A nanobody against halocyanin, replacement by replacement

The target was halocyanin from Halobacteriales, possibly a single domain of it, with this sequence: MSASGFLPYRVETKVGETLRFVNTNSRLHTVTAYQDRIPEDADYFASGGFETEKEARDAWVKRLGGALGTGETFEYTFSVAGTYHYFCVPHEIGGMVGIIEVRD

The starting nanobody, numbered sequentially along its chain rather than by an antibody scheme, was: QVQLQESGGGLVQAGGSLRLSCKASGIISSLNYLTWYRQAPGKERELVALITNGGPTYTVDSVKGRFTISRDNVQNTVYLEMNNLKPEDTAVYYCNAEDLRLLRDYWGQGTQVTVSS

Here is the predicted structure of the unmutated complex.
């Protein structure tokens, strides 16, 4: 096994609350939204601050952009209710994906 | 199946240099990520440097500018060039390879680096 999964796989939160994603292992990870699997009017989010999924994936490929090392964090506050699907760029193929349910 | 063997460790005075090698029993150009980790006594293992099969590298801040990861796909070997060594670099250094297509990773046995003040 080469990568940790997101724990918990499914997280519930409310509009206006901040989630903190923490890398708890020694491998590099990203937090990267699937752009076509977030609410229609939601802003895109990714570790590294990219505005599109293509930018996030390209940054990883070109310079390992968005990387979170051990103990590093990414924080995000959700302003739109709905279901958000996200992944880790390098470990997506191994199933490192997660779901955030944001309620009003 | 890939086996990894580190070499090049040893005792060196502060300010000195070492080059670690990690020889693979298989073709490394097909492995997605090649990584050097280290583990000092009483500490958790930490990533030091990573190189992708496409060439980009990542180096942690504590060794940036002093350590360089590289690879030779013909000889199936990964290198860690360590310059301006400090006592806090003392650790066992491990080579790791990730093969994301097979969902496997491989570890070497480690090589000791000791930096005297």
């Amino acid at each position: 096994m080469s990568a940790s999964g997101f724990l918990p796989y499914r997280v519930e939160t409310k509009v206006g609350e901040t989630l903190r994603f923490v890398n708890t292992n020694s491998r590099l990870h990203t937090v990267t939204a699937y752009q076509d699997r977030i609410p229609e009017d939601a802003d895109y989010f990714a570790s590294g601050g990219f505005e599109t999924e293509k930018e996030a994936r390209d940054a990883w490929v070109k310079r390992l952009g968005g990387a979170l090392g051990t103990g590093e964090t990414f924080e995000y506050t959700f302003s739109v209710a709905g279901t958000y699907h996200y992944f880790c760029v390098p470990h997506e193929i191994g199933g490192m994906v997660g779901i955030i349910e944001v309620r009003d | 199946q890939v086996q990894l063997q580190e070499s090049g460790g040893g005792l060196v005075q502060a300010g000195g240099s070492l080059r670690l090698s990690c020889k693979a029993s298989g073709i490394i150009s097909s492995l997605n990520y090649l990584t050097w980790y280290r583990q000092a006594p009483g500490k958790e293992r930490e990533l030091v440097a990573l190189i992708t099969n496409g060439g980009p590298t990542y180096t942690v801040d504590s060794v940036k500018g002093r350590f360089t990861i590289s690879r030779d796909n013909v000889q199936n070997t990964v290198y860690l060039e360590m310059n301006n060594l400090k006592p806090e670099d003392t650790a066992v250094y491990y080579c790791n390879a990730e093969d994301l297509r097979l969902l496997r990773d491989y570890w070497g046995q480690g090589t000791q680096v000791t930096v005297s003040s």

Every structure and every change in binding described here was predicted by a computer model, not observed in an experiment.

The first design made the replacement R104->S in the binder's CDR3 loop, and it was predicted to be tolerated, coming out about level with the start. Neither arginine nor serine kept a steady contact with the target, so the lost positive charge had apparently been doing little at the interface. The starting sequence remained the baseline, the best design so far and the parent of the next.

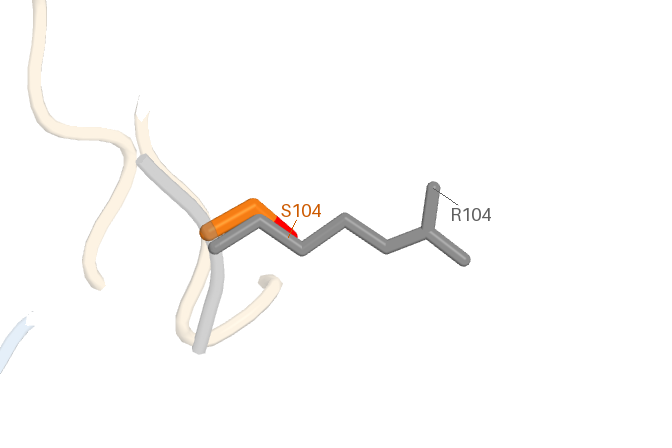
The site of R104->S, with no target residue near enough to draw; in the close-ups the old side chain is gray, the new one orange and the target's residues blue. The close-ups each come from a single predicted structure, whose polar contacts are dashed; some don't hold up in repeat predictions, and the text doesn't count them.

The next design combined L50->G and Y58->F in CDR2 with L103->A in CDR3, and the predicted effect was strongly negative. In the baseline, L50 had grazed the target's L28 and L64, Y58 had rested against its L28 and A67, and L103 had lain on its I93. The model could not place the variant with confidence. Stripping down two leucines may have cost nonpolar contact, but their share could not be separated from the loss of the tyrosine hydroxyl.

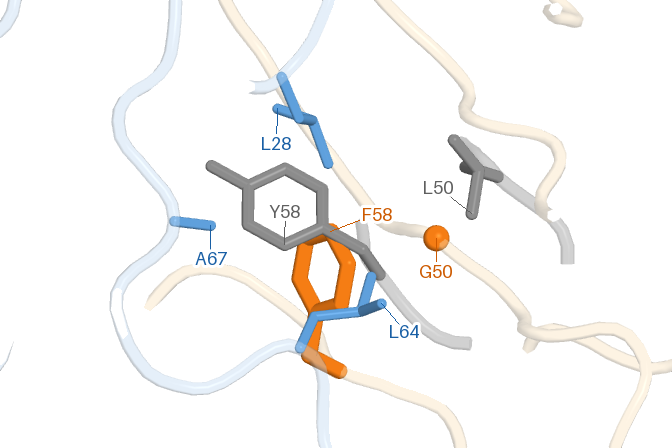
Y58->F and L50->G, shown with the target's L28, L64 and A67.

With P56->S and Y58->R in CDR2 and D105->H in CDR3, the nanobody was far less likely to bind, by the model. P56 had sat against the target's K62, and D105 had formed a salt bridge with its R27. No reliable arrangement emerged for the new side chains. Plausibly, a charged arginine suited the nonpolar L28 and A67 beside position 58 poorly, and histidine could not supply the negative charge that R27 had paired with.

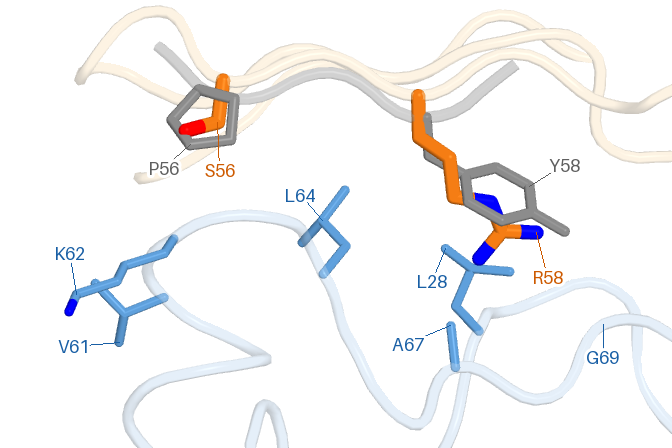
Y58->R and P56->S, laid onto the earlier design's pose, with target residues including L28, K62, L64 and A67.

Then came N32->D in CDR1, together with G54->I and P56->A in CDR2. The modelled interaction got stronger. Position 32 had no steady target contact before or after. Where glycine had offered no side chain, I54 now brushed V61 and K62 on a target helix, and position 56 exchanged its contact with K62 for one with the target's R63. The binder's L50 also settled against the target's L64, and its L100 against P90. This suggested a closer overall fit, although no single replacement could take the credit. All three were carried forward as the new baseline.

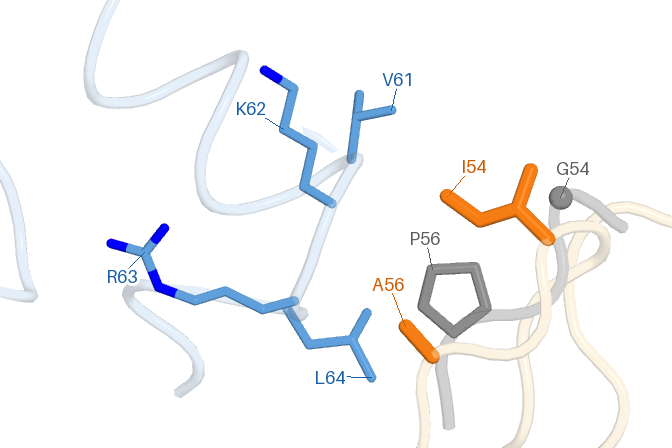
P56->A and G54->I, beside the target's V61, K62, R63 and L64.

A design carrying I54->F, A56->Q and D105->Q scored far below that baseline, and its position on the target was uncertain. Both CDR2 side chains had grown, which might have crowded the target's stretch from V61 to R63. Meanwhile, glutamine at 105 could still offer hydrogen bonds but had no charge for the salt bridge with the target's R27. Either problem could have contributed.

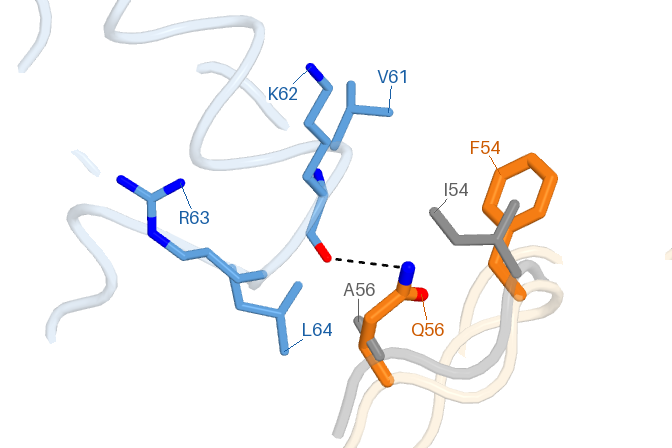
A56->Q and I54->F, with the target's V61, K62, R63 and L64.

Y58->M, made on its own, was predicted to be severely damaging. The tyrosine had covered the target's L28 and A67, both in loops, and with methionine the model found no convincing complex. Methionine is hydrophobic too, but it is flexible and lacks both the flat ring and the hydroxyl. The inference was that this spot needed something more specific than a greasy side chain.

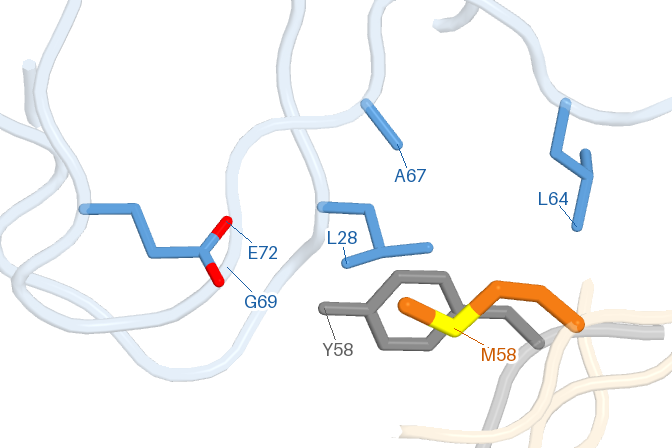
Y58->M, among the target's L28, L64, A67, G69 and E72.

For A56->Q in CDR2, joined by L100->F and L103->Q in CDR3, the predicted effect was heavily negative. In the baseline these binder positions had touched the target's R63, its P90, and its I93 and G94, respectively. The variant could not be docked with any certainty. A polar glutamine beside I93, or extra bulk at 56 or 100, might each have disturbed the fit.

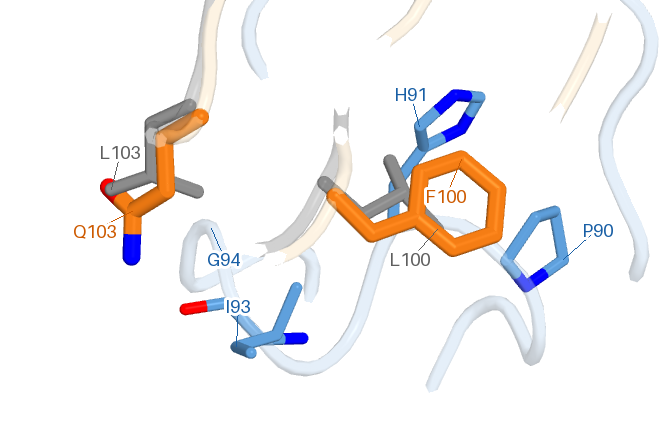
L100->F and L103->Q, laid onto the earlier design's pose, with the target's P90, H91, I93 and G94.

The pair L100->P and L103->V, both in CDR3, made the modelled interaction weaker. The firm contact of L100 with the target's P90 gave way to glancing ones with P90, H91, I93 and G94. V103 left I93 and G94 and only skimmed the target's S4 and R27. The binder's R101 picked up a contact with I93, evidently not enough to compensate. Shorter side chains and proline's restricted backbone had probably reshaped the loop, and the baseline stood.

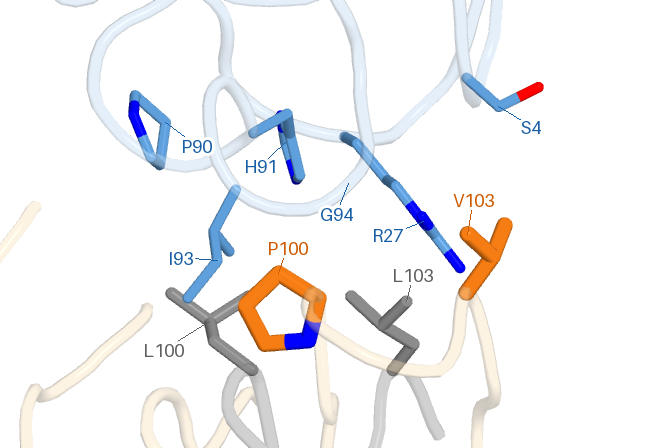
L100->P and L103->V, with the target's S4, R27, P90, H91, I93 and G94.

Next, L50->I and Y58->P were made together in CDR2, and the design scored well below the baseline. L50 had nestled against the target's L28 and L64, near Y58 on L28 and A67, and the model gave no trustworthy placement once they were replaced. Isoleucine branches closer to the backbone than leucine, while proline removes both the aromatic ring and a backbone hydrogen-bond donor. Either might have upset this nonpolar patch.

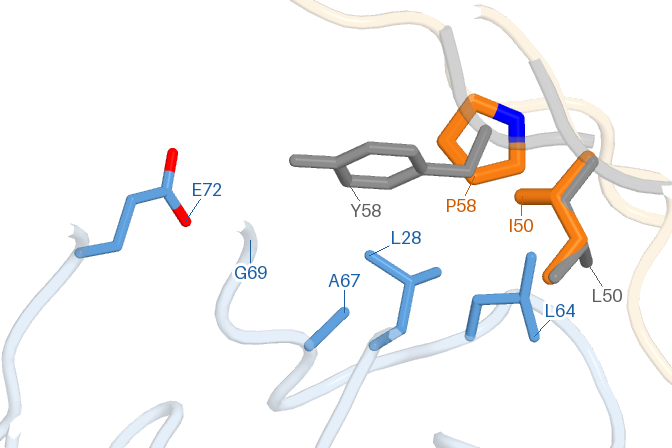
Y58->P and L50->I, laid onto the earlier design's pose, with target residues including L28, L64 and A67.

The single CDR2 replacement T52->S was predicted to be advantageous. Threonine had pressed against the target's L64, whereas serine, one methyl group smaller, touched it only lightly. At the same time, the binder's A56 gained a contact with L64. Removing the methyl may have let the loop settle more comfortably around that leucine, so less contact at one position need not have meant a poorer interface. S52 became part of the baseline.

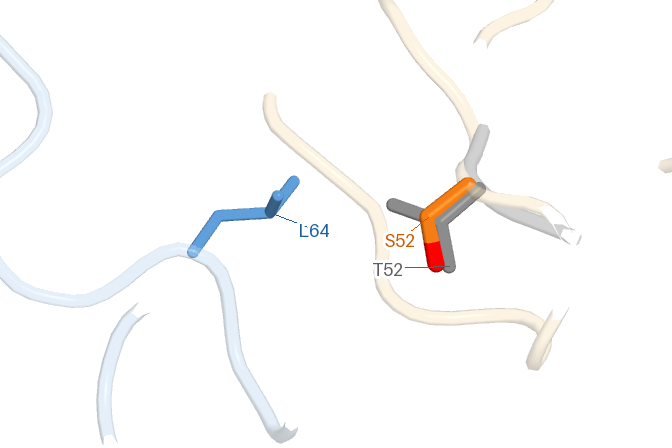
T52->S, next to the target's L64.

At the same position, S52->D left the nanobody much less likely to bind, by the model. The light touch of serine on the target's L64 was gone, with no dependable complex to examine in its place. Aspartate would have brought a negative charge up to a hydrocarbon side chain, where losing water is costly. Taken with threonine and serine, this suggested that position 52 was best kept small and uncharged.

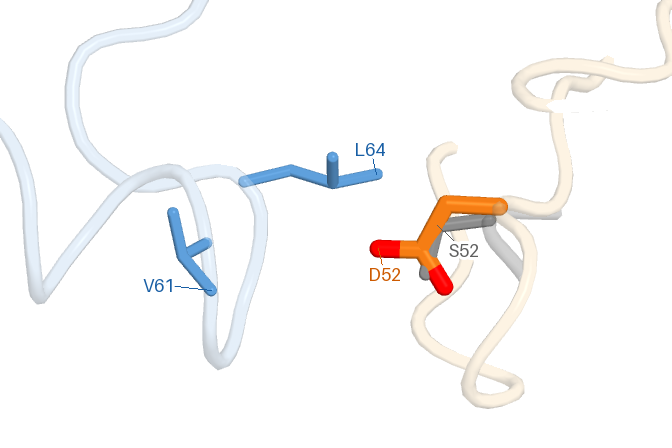
S52->D, with the target's V61 and L64.

Y33->F in CDR1, L50->S in CDR2 and D105->T in CDR3 together had a large negative predicted effect. Y33 had hydrogen-bonded to the target's W60 while lying against W60 and P90. Phenylalanine kept the ring but lacked the hydroxyl, serine offered little to the target's L28 and L64, and threonine could not form the salt bridge with its R27. The model was unsure where this variant sat, and the three losses could not be ranked.

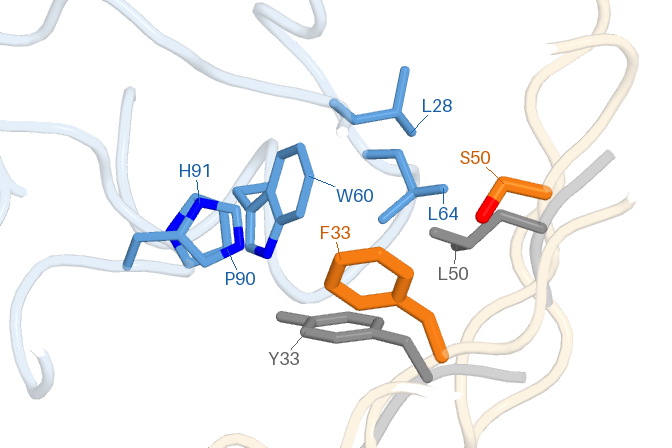
Y33->F and L50->S, with the target's L28, W60, L64, P90 and H91.

A design with L31->I in CDR1 and D99->L in CDR3 scored above the baseline. Neither position made a steady target contact, before or after, and the one contact gained was between the binder's R101 and the target's I93. The replacements may have acted indirectly through the shape of the loops, but the contacts did not show how, or which of the two mattered. Both were kept in the baseline from then on.

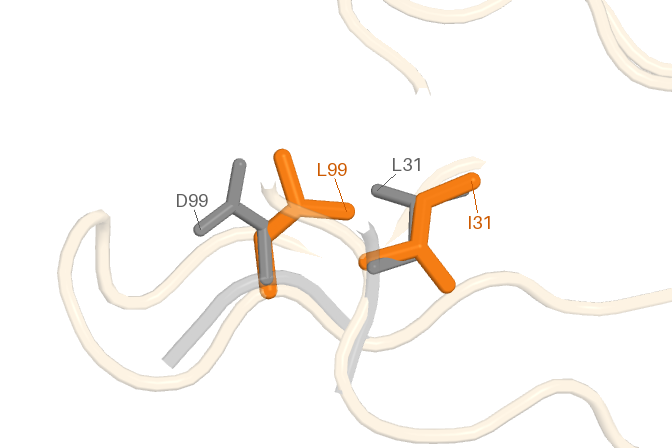
L31->I and D99->L, with no target residue close enough to be drawn.

D105->Y, alone in CDR3, was predicted to be damaging. The tyrosine still lay against the target's R27, but the salt bridge that aspartate had made was lost. An aromatic ring can interact well with arginine, yet here it seemed a poorer partner than an opposite charge. The drop was smaller than in the earlier combinations that altered D105, hinting that their other replacements had also taken a toll.

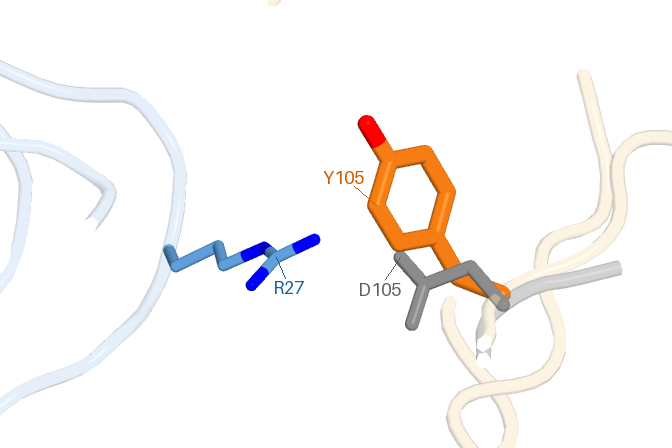
D105->Y, beside the target's R27.

When Y33->V, I54->Y and L100->I were combined, one in each CDR, the modelled interaction got much weaker. In the baseline, I54 had by now been resting on the target's V61 and K62, while Y33 and L100 shared its P90. No well-defined placement survived. Valine could neither reach as far as tyrosine nor make its hydrogen bond to the target's W60, a likely cost, though the larger residue at 54 and the altered branching at 100 could also have counted.

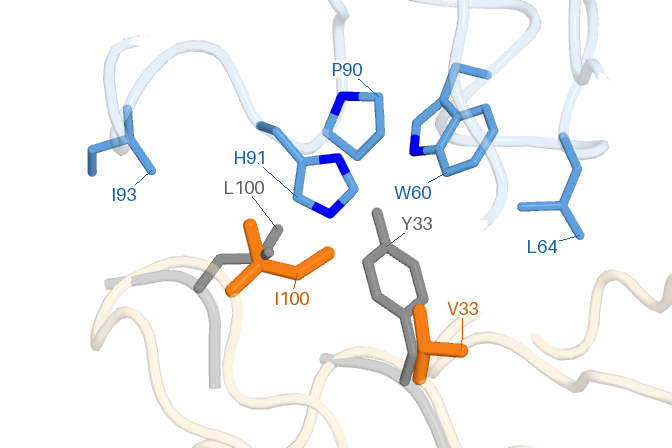
L100->I and Y33->V, with the target's W60, L64, P90, H91 and I93.

The lone replacement Y58->A put the design far below the baseline. This time there was a complex to inspect, in which alanine touched the target's L64 but had lost tyrosine's contacts with L28 and A67. A methyl group apparently could not span the surface that the ring had covered. Together with the methionine result, this pointed to the size and shape of tyrosine as important here.

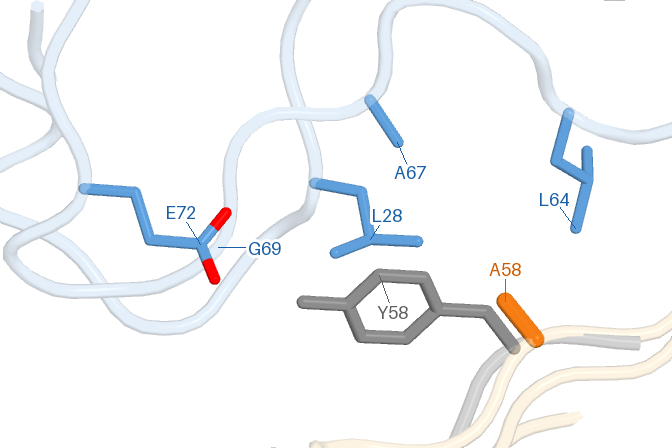
Y58->A, with the target's L28, L64, A67, G69 and E72.

A56->F, also made singly, was predicted to be highly damaging. Alanine had fitted against the target's R63 and L64, and with phenylalanine the model could not settle on a binding position. The ring was probably too large for that space. This reading also agreed with the two designs containing glutamine at 56, although both had carried other replacements.

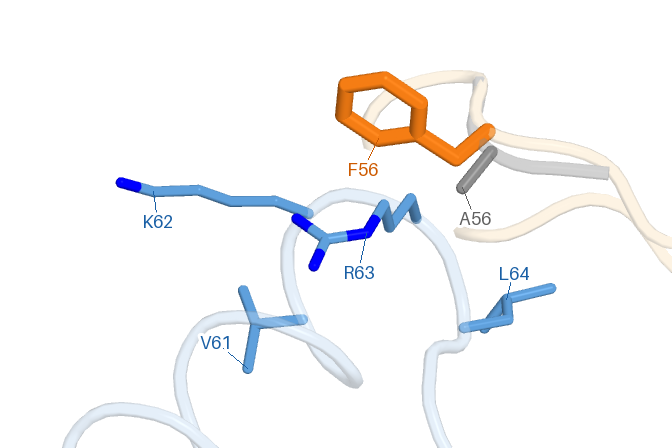
A56->F, near the target's V61, K62, R63 and L64.

With Y33->M, I54->L and L100->W, the predicted effect was sharply negative. M33 still touched the target's W60, but the hydrogen bond and the P90 contact were gone. L54 only grazed the target's V61, while the binder's new W100 lay against W60 and P90. Elsewhere, the binder's L103 gained the target's G94, its L50 lost L64, and its framework D61 was no longer close to the like-charged E72 of the target. The added tryptophan surface and the eased repulsion seemingly did not make up for the losses at Y33 and in CDR2.

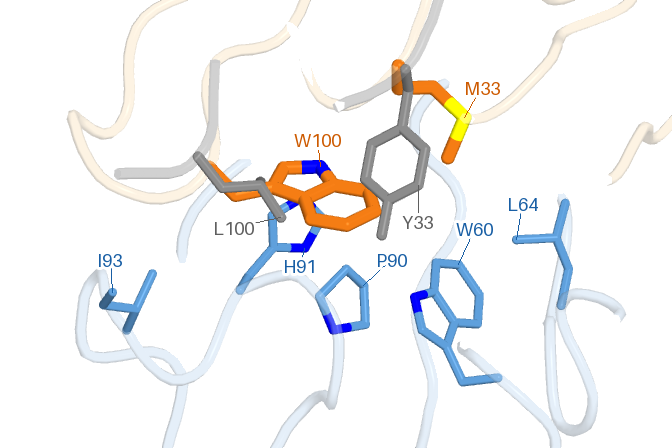
L100->W and Y33->M, with the target's W60, L64, P90, H91 and I93.

Y58->V paired with L103->I made the nanobody far less likely to bind, by the model. V58 touched the target's L28 and L64 but not A67, and position 103 shifted from the target's I93 to G94. The binder's D61 again moved away from the target's E72, without rescuing the design. Given the single replacements at 58, losing the tyrosine was a likely cause, though a contribution from I103 could not be excluded.

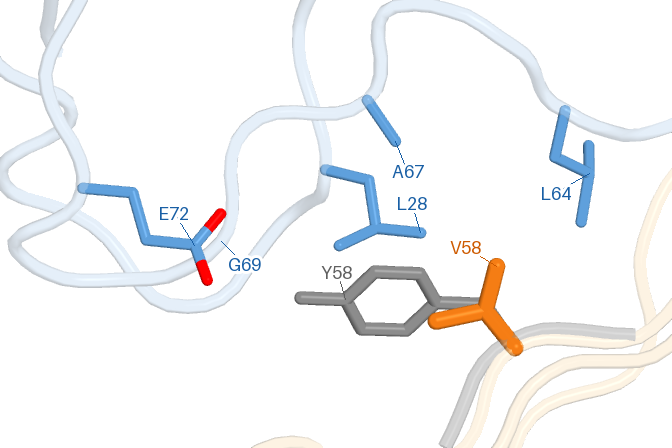
Y58->V, with the target's L28, L64, A67, G69 and E72.

The best design overall was therefore the baseline carrying L31->I, N32->D, T52->S, G54->I, P56->A and D99->L. It scored far above the starting nanobody, with moderate confidence in its predicted interface. Its sequence was: QVQLQESGGGLVQAGGSLRLSCKASGIISSIDYLTWYRQAPGKERELVALISNIGATYTVDSVKGRFTISRDNVQNTVYLEMNNLKPEDTAVYYCNAELLRLLRDYWGQGTQVTVSS

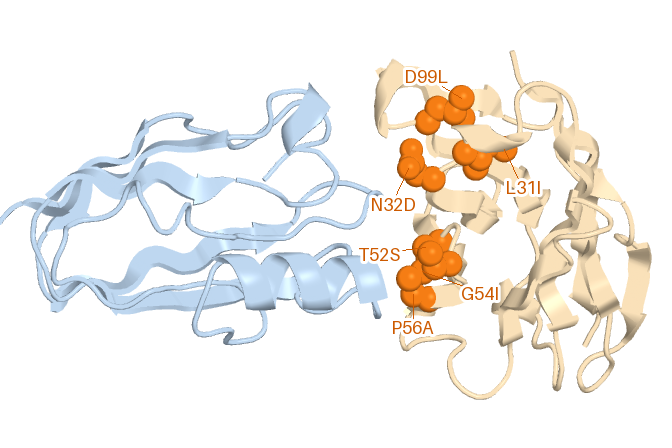
The whole final complex, with the target in pale blue, the binder in pale orange and the side chains that differ from the start as orange spheres.

What the predictions favored for this target was close nonpolar contact supported by well-placed polar groups. The clearest preference was for tyrosine at binder position 58, across the target's L28 and A67. Around the target's V61 to L64, they favored a small, uncharged serine at 52 and a compact alanine at 56, accompanied by I54 and L50. Y33, with its ring against the target's W60 and P90 and its hydrogen bond to W60, also looked worth keeping, though it was only ever replaced in combinations.

In CDR3, the predictions favored a negative charge at 105 facing the target's R27 and, less directly, leucines at 100 and 103 against its P90 and I93, with the binder's R101 also on I93. The binder's E98 made a salt bridge with R27 and a hydrogen bond to the target's H91, and its framework Y37 and L47 touched the target's S26 and L28, but none of these was varied. The things to avoid, by the model, were a negative charge at 52, bulk at 56, a smaller or flexible substitute for Y58, and giving up the salt bridge at 105.